The target is a helix-turn-helix domain-containing protein from Pseudomonadota.

Target sequence: MFRTEPVPLSRWIWKQRLDACRRDLADPRWREQGISDIAFSWGFNTAAHFSRSFREEYGVSPREWRHGVLPGARA

Starting binder sequence: SSPSFSEEVERVFRELIEFLKTSKDLKEVKKAFLKEQGKLVEKIGSPEDFAIFEDFRHRFLTALEKAAEAQ

Predicted structure:
């Protein structure tokens, strides 16, 4: 007999924060905001850890994601 | 807890709205918003807290957009 474990609350919240960063990176309203600024505004403490987490979750770096979605976006 | 988080969110919202009303520089208001967002996010402890936070964010960004359009 197997069971799927529920996602721990802290992991769920972390995922929501990461998803929100992904959305903001593609949002023209934040075009002039740096990637680190967006990550810090969602509570991520270091740019390196954020970038690794983002790539692990979405398969592309934050910069690659922004560049592919929002032409002319700042790195 | 949600009541304490909700109270802090409303306090932060009122402070940011006041800053928006009195500032000549919307870039500084955006920076203040991002700083306060980061502090509040660290206090989210439930899906209910997250919903309160998202409502705050939506309300403030709407106000900011209206202010930007008025310039």
């Amino acid at each position: 007999m197997f069971r799927t474990e529920p996602v721990p609350l802290s992991r769920w919240i972390w995922k929501q924060r990461l998803d929100a960063c992904r959305r903001d990176l593609a949002d023209p309203r934040w075009r002039e905001q740096g990637i680190s600024d967006i990550a810090f505004s969602w509570g991520f403490n270091t740019a390196a850890h954020f970038s690794r987490s983002f790539r692990e979750e979405y398969g592309v770096s934050p910069r690659e994601w922004r560049h592919g979605v929002l032409p002319g976006a700042r790195a | 807890s949600s009541p304490s988080f909700s109270e802090e969110v409303e306090r932060v919202f009122r402070e940011l709205i006041e800053f928006l009303k009195t500032s000549k520089d919307l870039k500084e208001v955006k920076k203040a918003f991002l700083k306060e967002q980061g502090k509040l996010v660290e206090k989210i402890g439930s899906p209910e807290d997250f919903a309160i936070f998202e409502d705050f964010r939506h309300r403030f960004l709407t106000a900011l957009e209206k202010a930007a359009e008025a310039q």

Every structure described here, and every gain, loss or lack of change in binding, is a computed estimate rather than a measurement.

## Trial 1

Would the binder substitution R57K help or hurt the interaction with the target?

It is predicted to hurt greatly, so the starting sequence remains the working design. In the binder's third helix, R57 forms a salt bridge with target D24 and rests against target W42. The variant cannot be placed reliably on the target. Lysine keeps the charge, which suggests that arginine's longer reach or flat, branched tip matters.

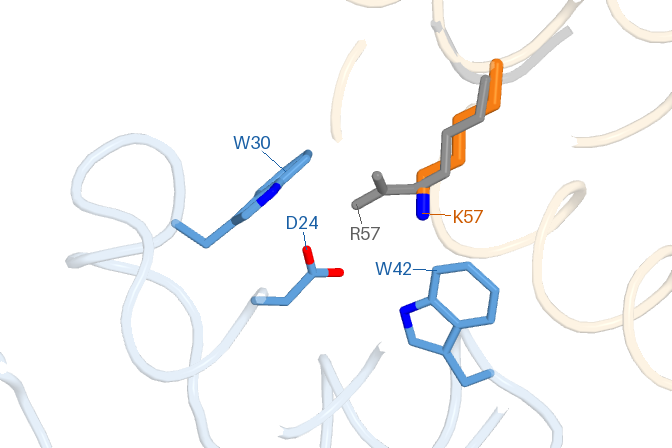
R57K overlaid on the earlier pose near target D24, W30 and W42, with the old side chain gray, the new one orange and target residues blue. The close-ups each come from a single predicted structure, whose polar contacts are dashed; the text goes by what most predictions agree on, which may be fewer bonds.

## Trial 2

Is the P47Y+R57F variant expected to keep, gain or lose binding?

It is expected to lose a great deal, and is dropped. Binder P47, early in the third helix, sits against target L9 and W12. No dependable pose emerges for the variant. Tyrosine may be too bulky there, and phenylalanine cannot replace R57's salt bridge with target D24, but the two effects cannot be separated.

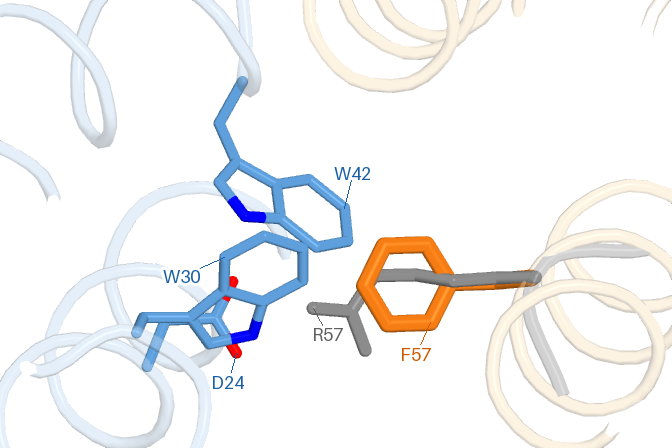
R57F overlaid on the earlier pose, with target D24, W30 and W42.

## Trial 3

What is the binding consequence of F53A+E54R?

Predicted binding is reduced, and the working design stays. In the binder's third helix, F53 lies against target W42, which E54 only grazes. The variant's placement is uncertain. Alanine removes an aromatic partner for the tryptophan, while arginine reverses a charge; either could contribute.

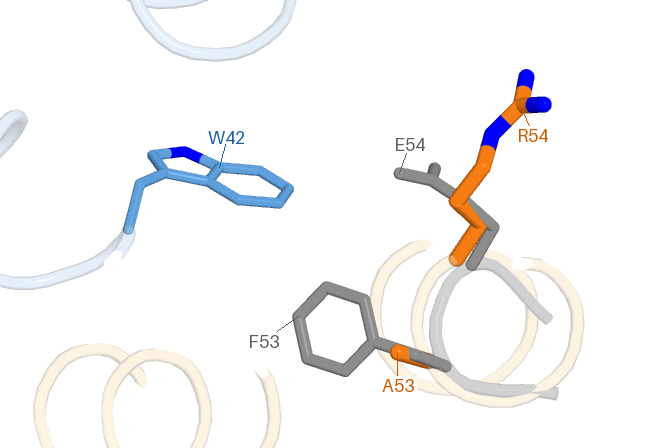
F53A+E54R overlaid on the earlier pose beside target W42.

## Trial 4

Does Q37N+E54K make this a weaker binder?

Yes, it is modelled as weaker, and is set aside. Binder Q37, in the second helix, hydrogen-bonds to target S41, including its backbone, and lies against S41 and W42. The variant has no trustworthy pose. Asparagine's shorter amide may fall short of S41, although the charge reversal at binder position 54 could also be responsible.

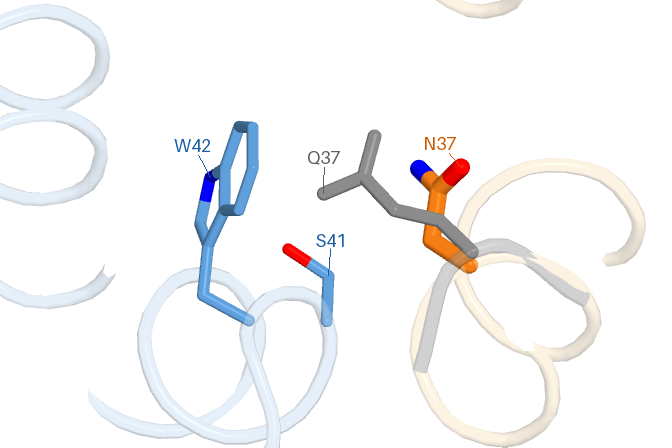
Q37N beside target S41 and W42.

## Trial 5

What does Q37E+R57I do to binding?

It sharply weakens predicted binding, and is not kept. No reliable complex is obtained. Glutamate matches binder Q37 in length but cannot donate a hydrogen bond to a backbone carbonyl such as that of target S41. Isoleucine has no charge to offer target D24. Both plausibly remove polar attachments.

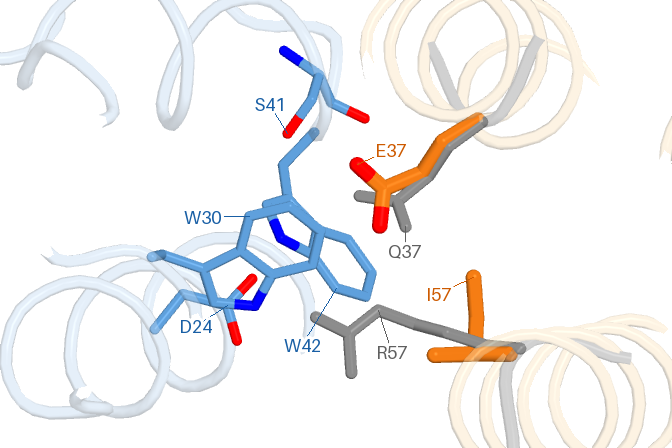
Q37E+R57I overlaid on the earlier pose, with target D24, W30, S41 and W42.

## Trial 6

Does G38R turn this into a better or a worse binder?

A much better one is predicted, and it becomes the working design. Binder G38, in the second helix, offers only a backbone hydrogen bond to target S41. Arginine keeps that bond, adds others to target N45 and the backbones of target F40 and F44, and lies along target S41 and G43.

This stretch of the target runs from a helix into a loop. Helix ends expose backbone carbonyls, so a long, positive side chain with several hydrogen-bond donors probably suits the spot especially well.

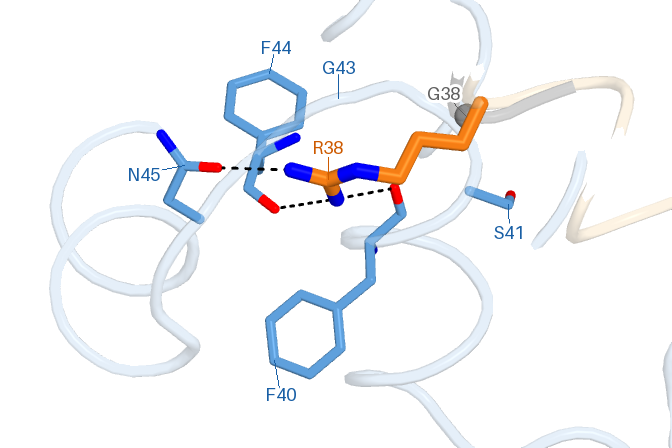
G38R with target F40, S41, G43, F44 and N45.

## Trial 7

Would R38H+F53S help or hurt the interaction?

It hurts badly in the prediction, so the working design keeps R38 and F53. Histidine still touches target F40 and G43, but of arginine's hydrogen bonds it retains only the one to the F40 backbone. Serine loses F53's hold on target W42. The binder shifts, and its Q37 loses a hydrogen bond to target S41. Both shorter side chains may share the blame.

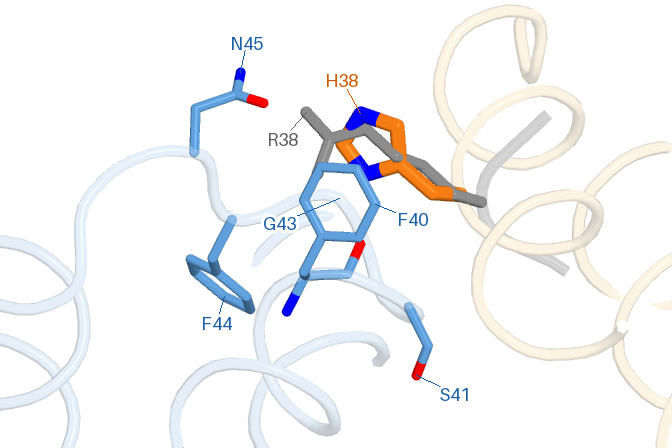
R38H with target F40, S41, G43, F44 and N45.

## Trial 8

Is the K27R+F50W variant likely to keep, gain or lose binding?

It is predicted to gain, and both substitutions join the working design. Binder position 27, in the second helix, has no lasting target contact as either residue. In the third helix, F50 lies against target W12, Q16 and W42; tryptophan keeps these and also reaches target R17. The larger ring probably covers this surface more fully, though it is not tested apart from K27R.

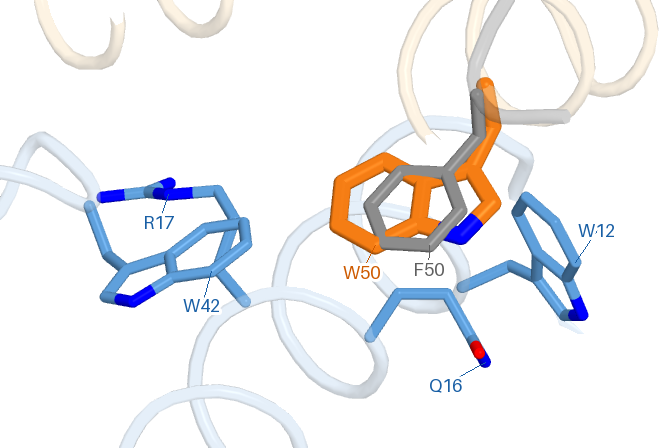
F50W among target W12, Q16, R17 and W42.

## Trial 9

What follows for binding from L34N+E54N?

Computed binding falls steeply, and neither substitution is kept. Binder L34, in the second helix, nestles against target W30, Q33 and S41, while binder E54 at this stage forms a salt bridge with target R23. The variant yields no credible pose. Polar asparagine may be a poor replacement for leucine beside a tryptophan, and E54N gives up the charge pairing; their shares are unknown.

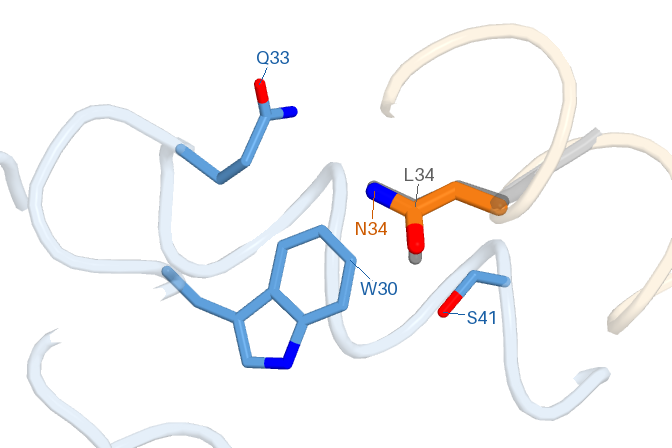
L34N overlaid on the earlier pose, with target W30, Q33 and S41.

## Trial 10

Does R57K, made in the current working design, give a weaker binder?

Yes, far weaker by prediction, so R57 stays. This time the contacts can be compared. Lysine still lies against target W42 and, like arginine, sits near the positive target R23, but the salt bridge with target D24 is gone. Binder I44 also loses touch with target I13. Lysine thus seems to keep the unfavorable neighboring charge without the pairing that offsets it.

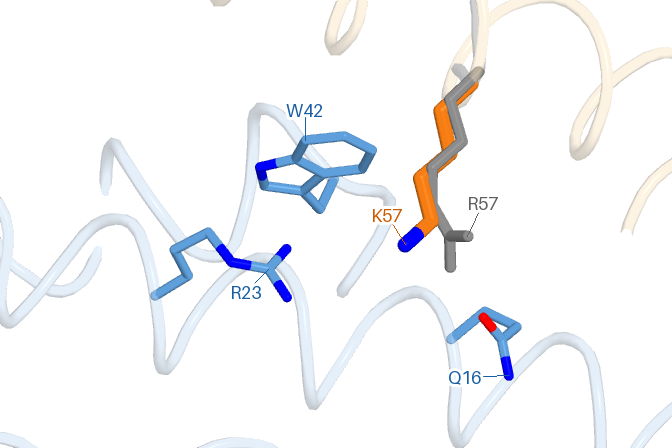
R57K with target Q16, R23 and W42, the old binder overlaid on the new pose.

## Trial 11

What does W50L+R57W do to binding?

It is computed to weaken binding greatly, and is discarded. The variant's position on the target is unresolved. Leucine offers less surface than binder W50 spreads across target W12, Q16, R17 and W42. Tryptophan at binder position 57 cannot form the salt bridge with target D24, a loss that may be enough by itself.

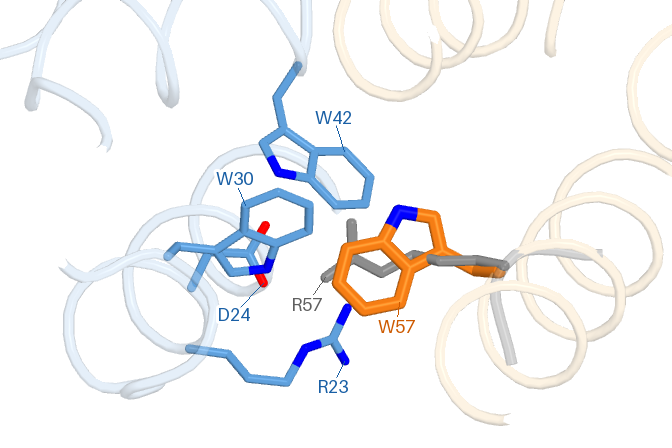
R57W overlaid on the earlier pose, with target R23, D24, W30 and W42.

## Trial 12

Does Q37H+V41R make a better or a worse binder?

The prediction is a much worse one, leaving the working design unchanged. In the binder's second helix, Q37 hydrogen-bonds to target S41, and V41 fits against target R17 and W42. No convincing pose is found for the variant. Arginine could crowd this site and repel target R17, while histidine's rigid ring may not reproduce glutamine's bond.

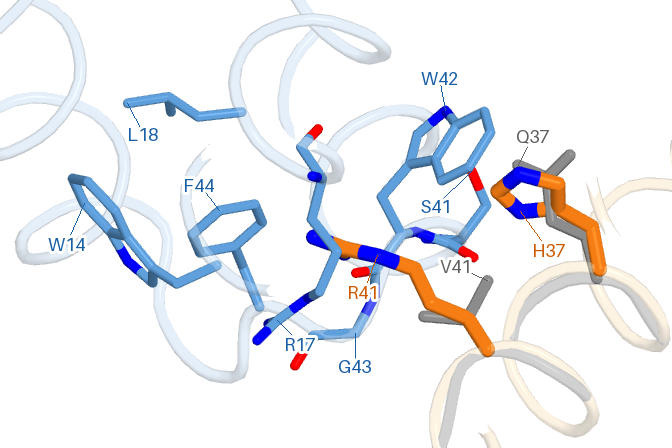
Q37H+V41R overlaid on the earlier pose, with target residues including R17, S41 and W42.

## Trial 13

Would I44L+E65Q help or hurt the interaction?

It is expected to hurt, and is not carried forward. Binder I44, in the loop between the second and third helices, rests on target I13, which leucine only brushes. Late in the third helix, binder E65 forms a salt bridge with target R29, which neutral glutamine hardly reaches. Contact thins at both ends of the interface, and either loss could matter.

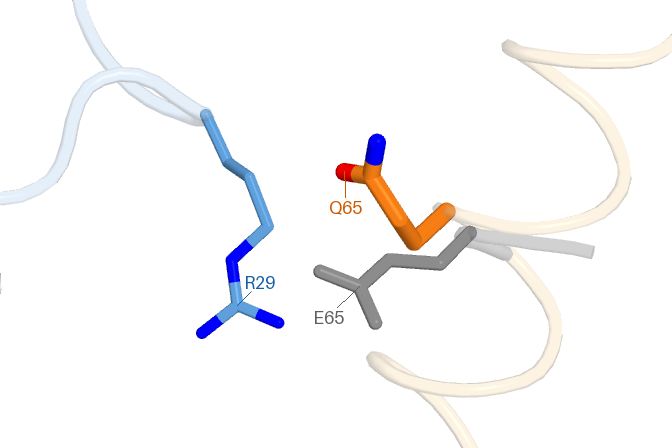
E65Q beside target R29.

## Trial 14

Is the K30Q+E65Y variant expected to keep, gain or lose binding?

It is expected to keep about the same binding, so the working design stands. In the binder's second helix, glutamine preserves K30's contact with target W30 but not its hydrogen bond to the target R29 backbone. Tyrosine trades E65's salt bridge for packing against R29. Binder L61 loses contact with R29, while binder Q37 gains a hydrogen bond to the target S41 backbone. These changes may offset one another, suggesting that the R29 salt bridge is replaceable.

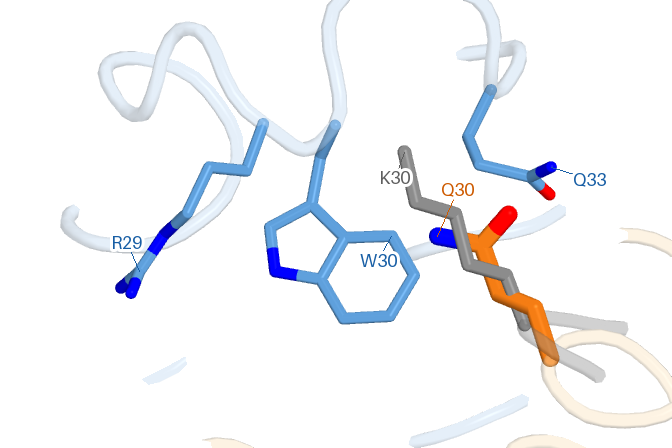
K30Q with target R29, W30 and Q33.

## Trial 15

What is the consequence of V41T+G45D for binding?

Modelled binding is greatly reduced, and the pair is dropped. Threonine resembles valine in size but is more polar, and it loses binder V41's contacts with target R17 and W42. Binder G45, in the loop, skims target L9 and I13; aspartate makes no stable contact. Binder R38, I44 and P47 also lose their packing against target G43, I13 and L9, respectively. This largely nonpolar patch may resist polar groups, or the loop may need glycine's flexibility.

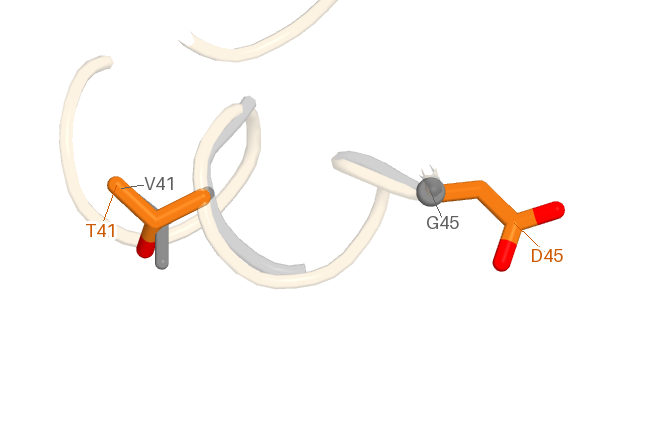
V41T+G45D, with the old binder overlaid on the new pose and no target residue close enough to draw.

## Trial 16

Does R38G make this a weaker binder?

Yes, it is predicted to be much weaker, so R38 is retained. Restoring glycine removes all of this position's steady contacts with target F40, S41, G43, F44 and N45. The binder shifts, and its L61 and E65 both lose hold of target R29. As a lone substitution, this supports the view that R38 anchors the whole pose.

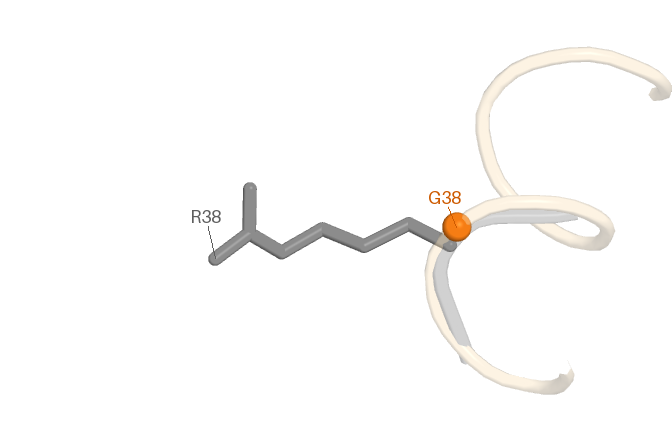
R38G, with the old binder overlaid on the new pose and no target residue near enough to show.

## Trial 17

What does R38I+S46A do to binding?

It severely weakens predicted binding, and is not adopted. The variant cannot be positioned with confidence. Binder S46, in the loop, only grazes target L9 and I13, so the likelier cause is isoleucine, whose side chain cannot supply R38's hydrogen bonds. An effect of S46A on the loop is not excluded.

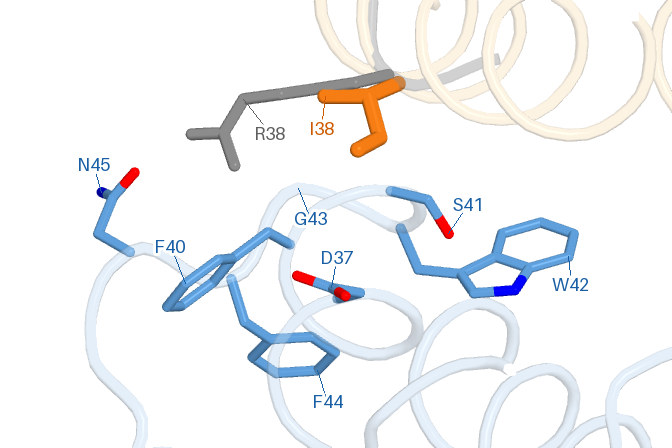
R38I overlaid on the earlier pose, with target residues including F40, S41, G43, F44 and N45.

## Trial 18

Does E54M+E65D produce a better or a worse binder?

A better one is predicted, and both substitutions enter the working design. Methionine gives up binder E54's salt bridge with target R23 and only lightly touches R23 and W42. Aspartate at binder position 65 keeps the salt bridge with target R29 on a shorter side chain. These contacts do not explain the gain, and neither substitution can be credited alone.

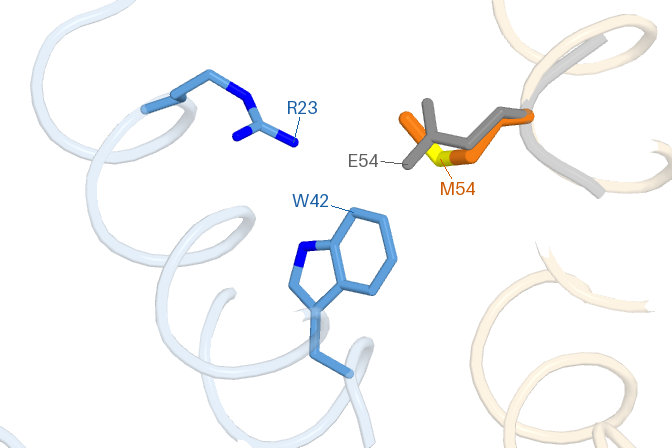
E54M beside target R23 and W42.

## What the target wants

The best design overall carries K27R+G38R+F50W+E54M+E65D. It is predicted to bind far better than the starting binder, with a confidently modelled interface.

Final binder sequence: SSPSFSEEVERVFRELIEFLKTSKDLREVKKAFLKEQRKLVEKIGSPEDWAIFMDFRHRFLTALDKAAEAQ

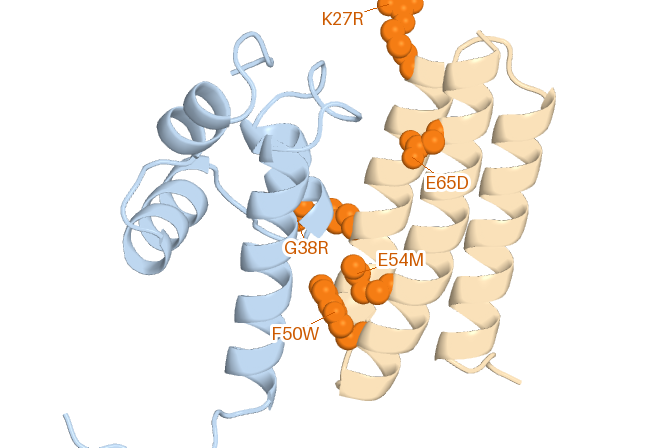
The whole final complex, with the target pale blue, the binder pale orange and side chains that differ from the start as orange spheres.

The predictions most clearly favor two binder arginines, each tested by single substitutions. R38 hydrogen-bonds to the target's helix end and loop from F40 to N45, and R57 pairs with target D24 while resting on W42. Even lysine is a poor stand-in at position 57.

Evidence for the other positions comes from paired substitutions. Around target W42, the models favor a large aromatic at binder position 50, preferably tryptophan, along with phenylalanine at 53, valine at 41 and glutamine at 37 to bond with target S41. They also favor keeping binder L34 against target W30, and binder I44 and P47 against the target's L9, W12 and I13 patch.

There appears to be more freedom near target R29, where binder position 65 accommodates glutamate, aspartate or, alongside K30Q, tyrosine. Binder position 54 need not be acidic, though both variants with a positive charge there fare worse. Above all, the predictions argue against replacing either anchoring arginine, shrinking the aromatic side chains, or putting polar or charged groups into the nonpolar contacts.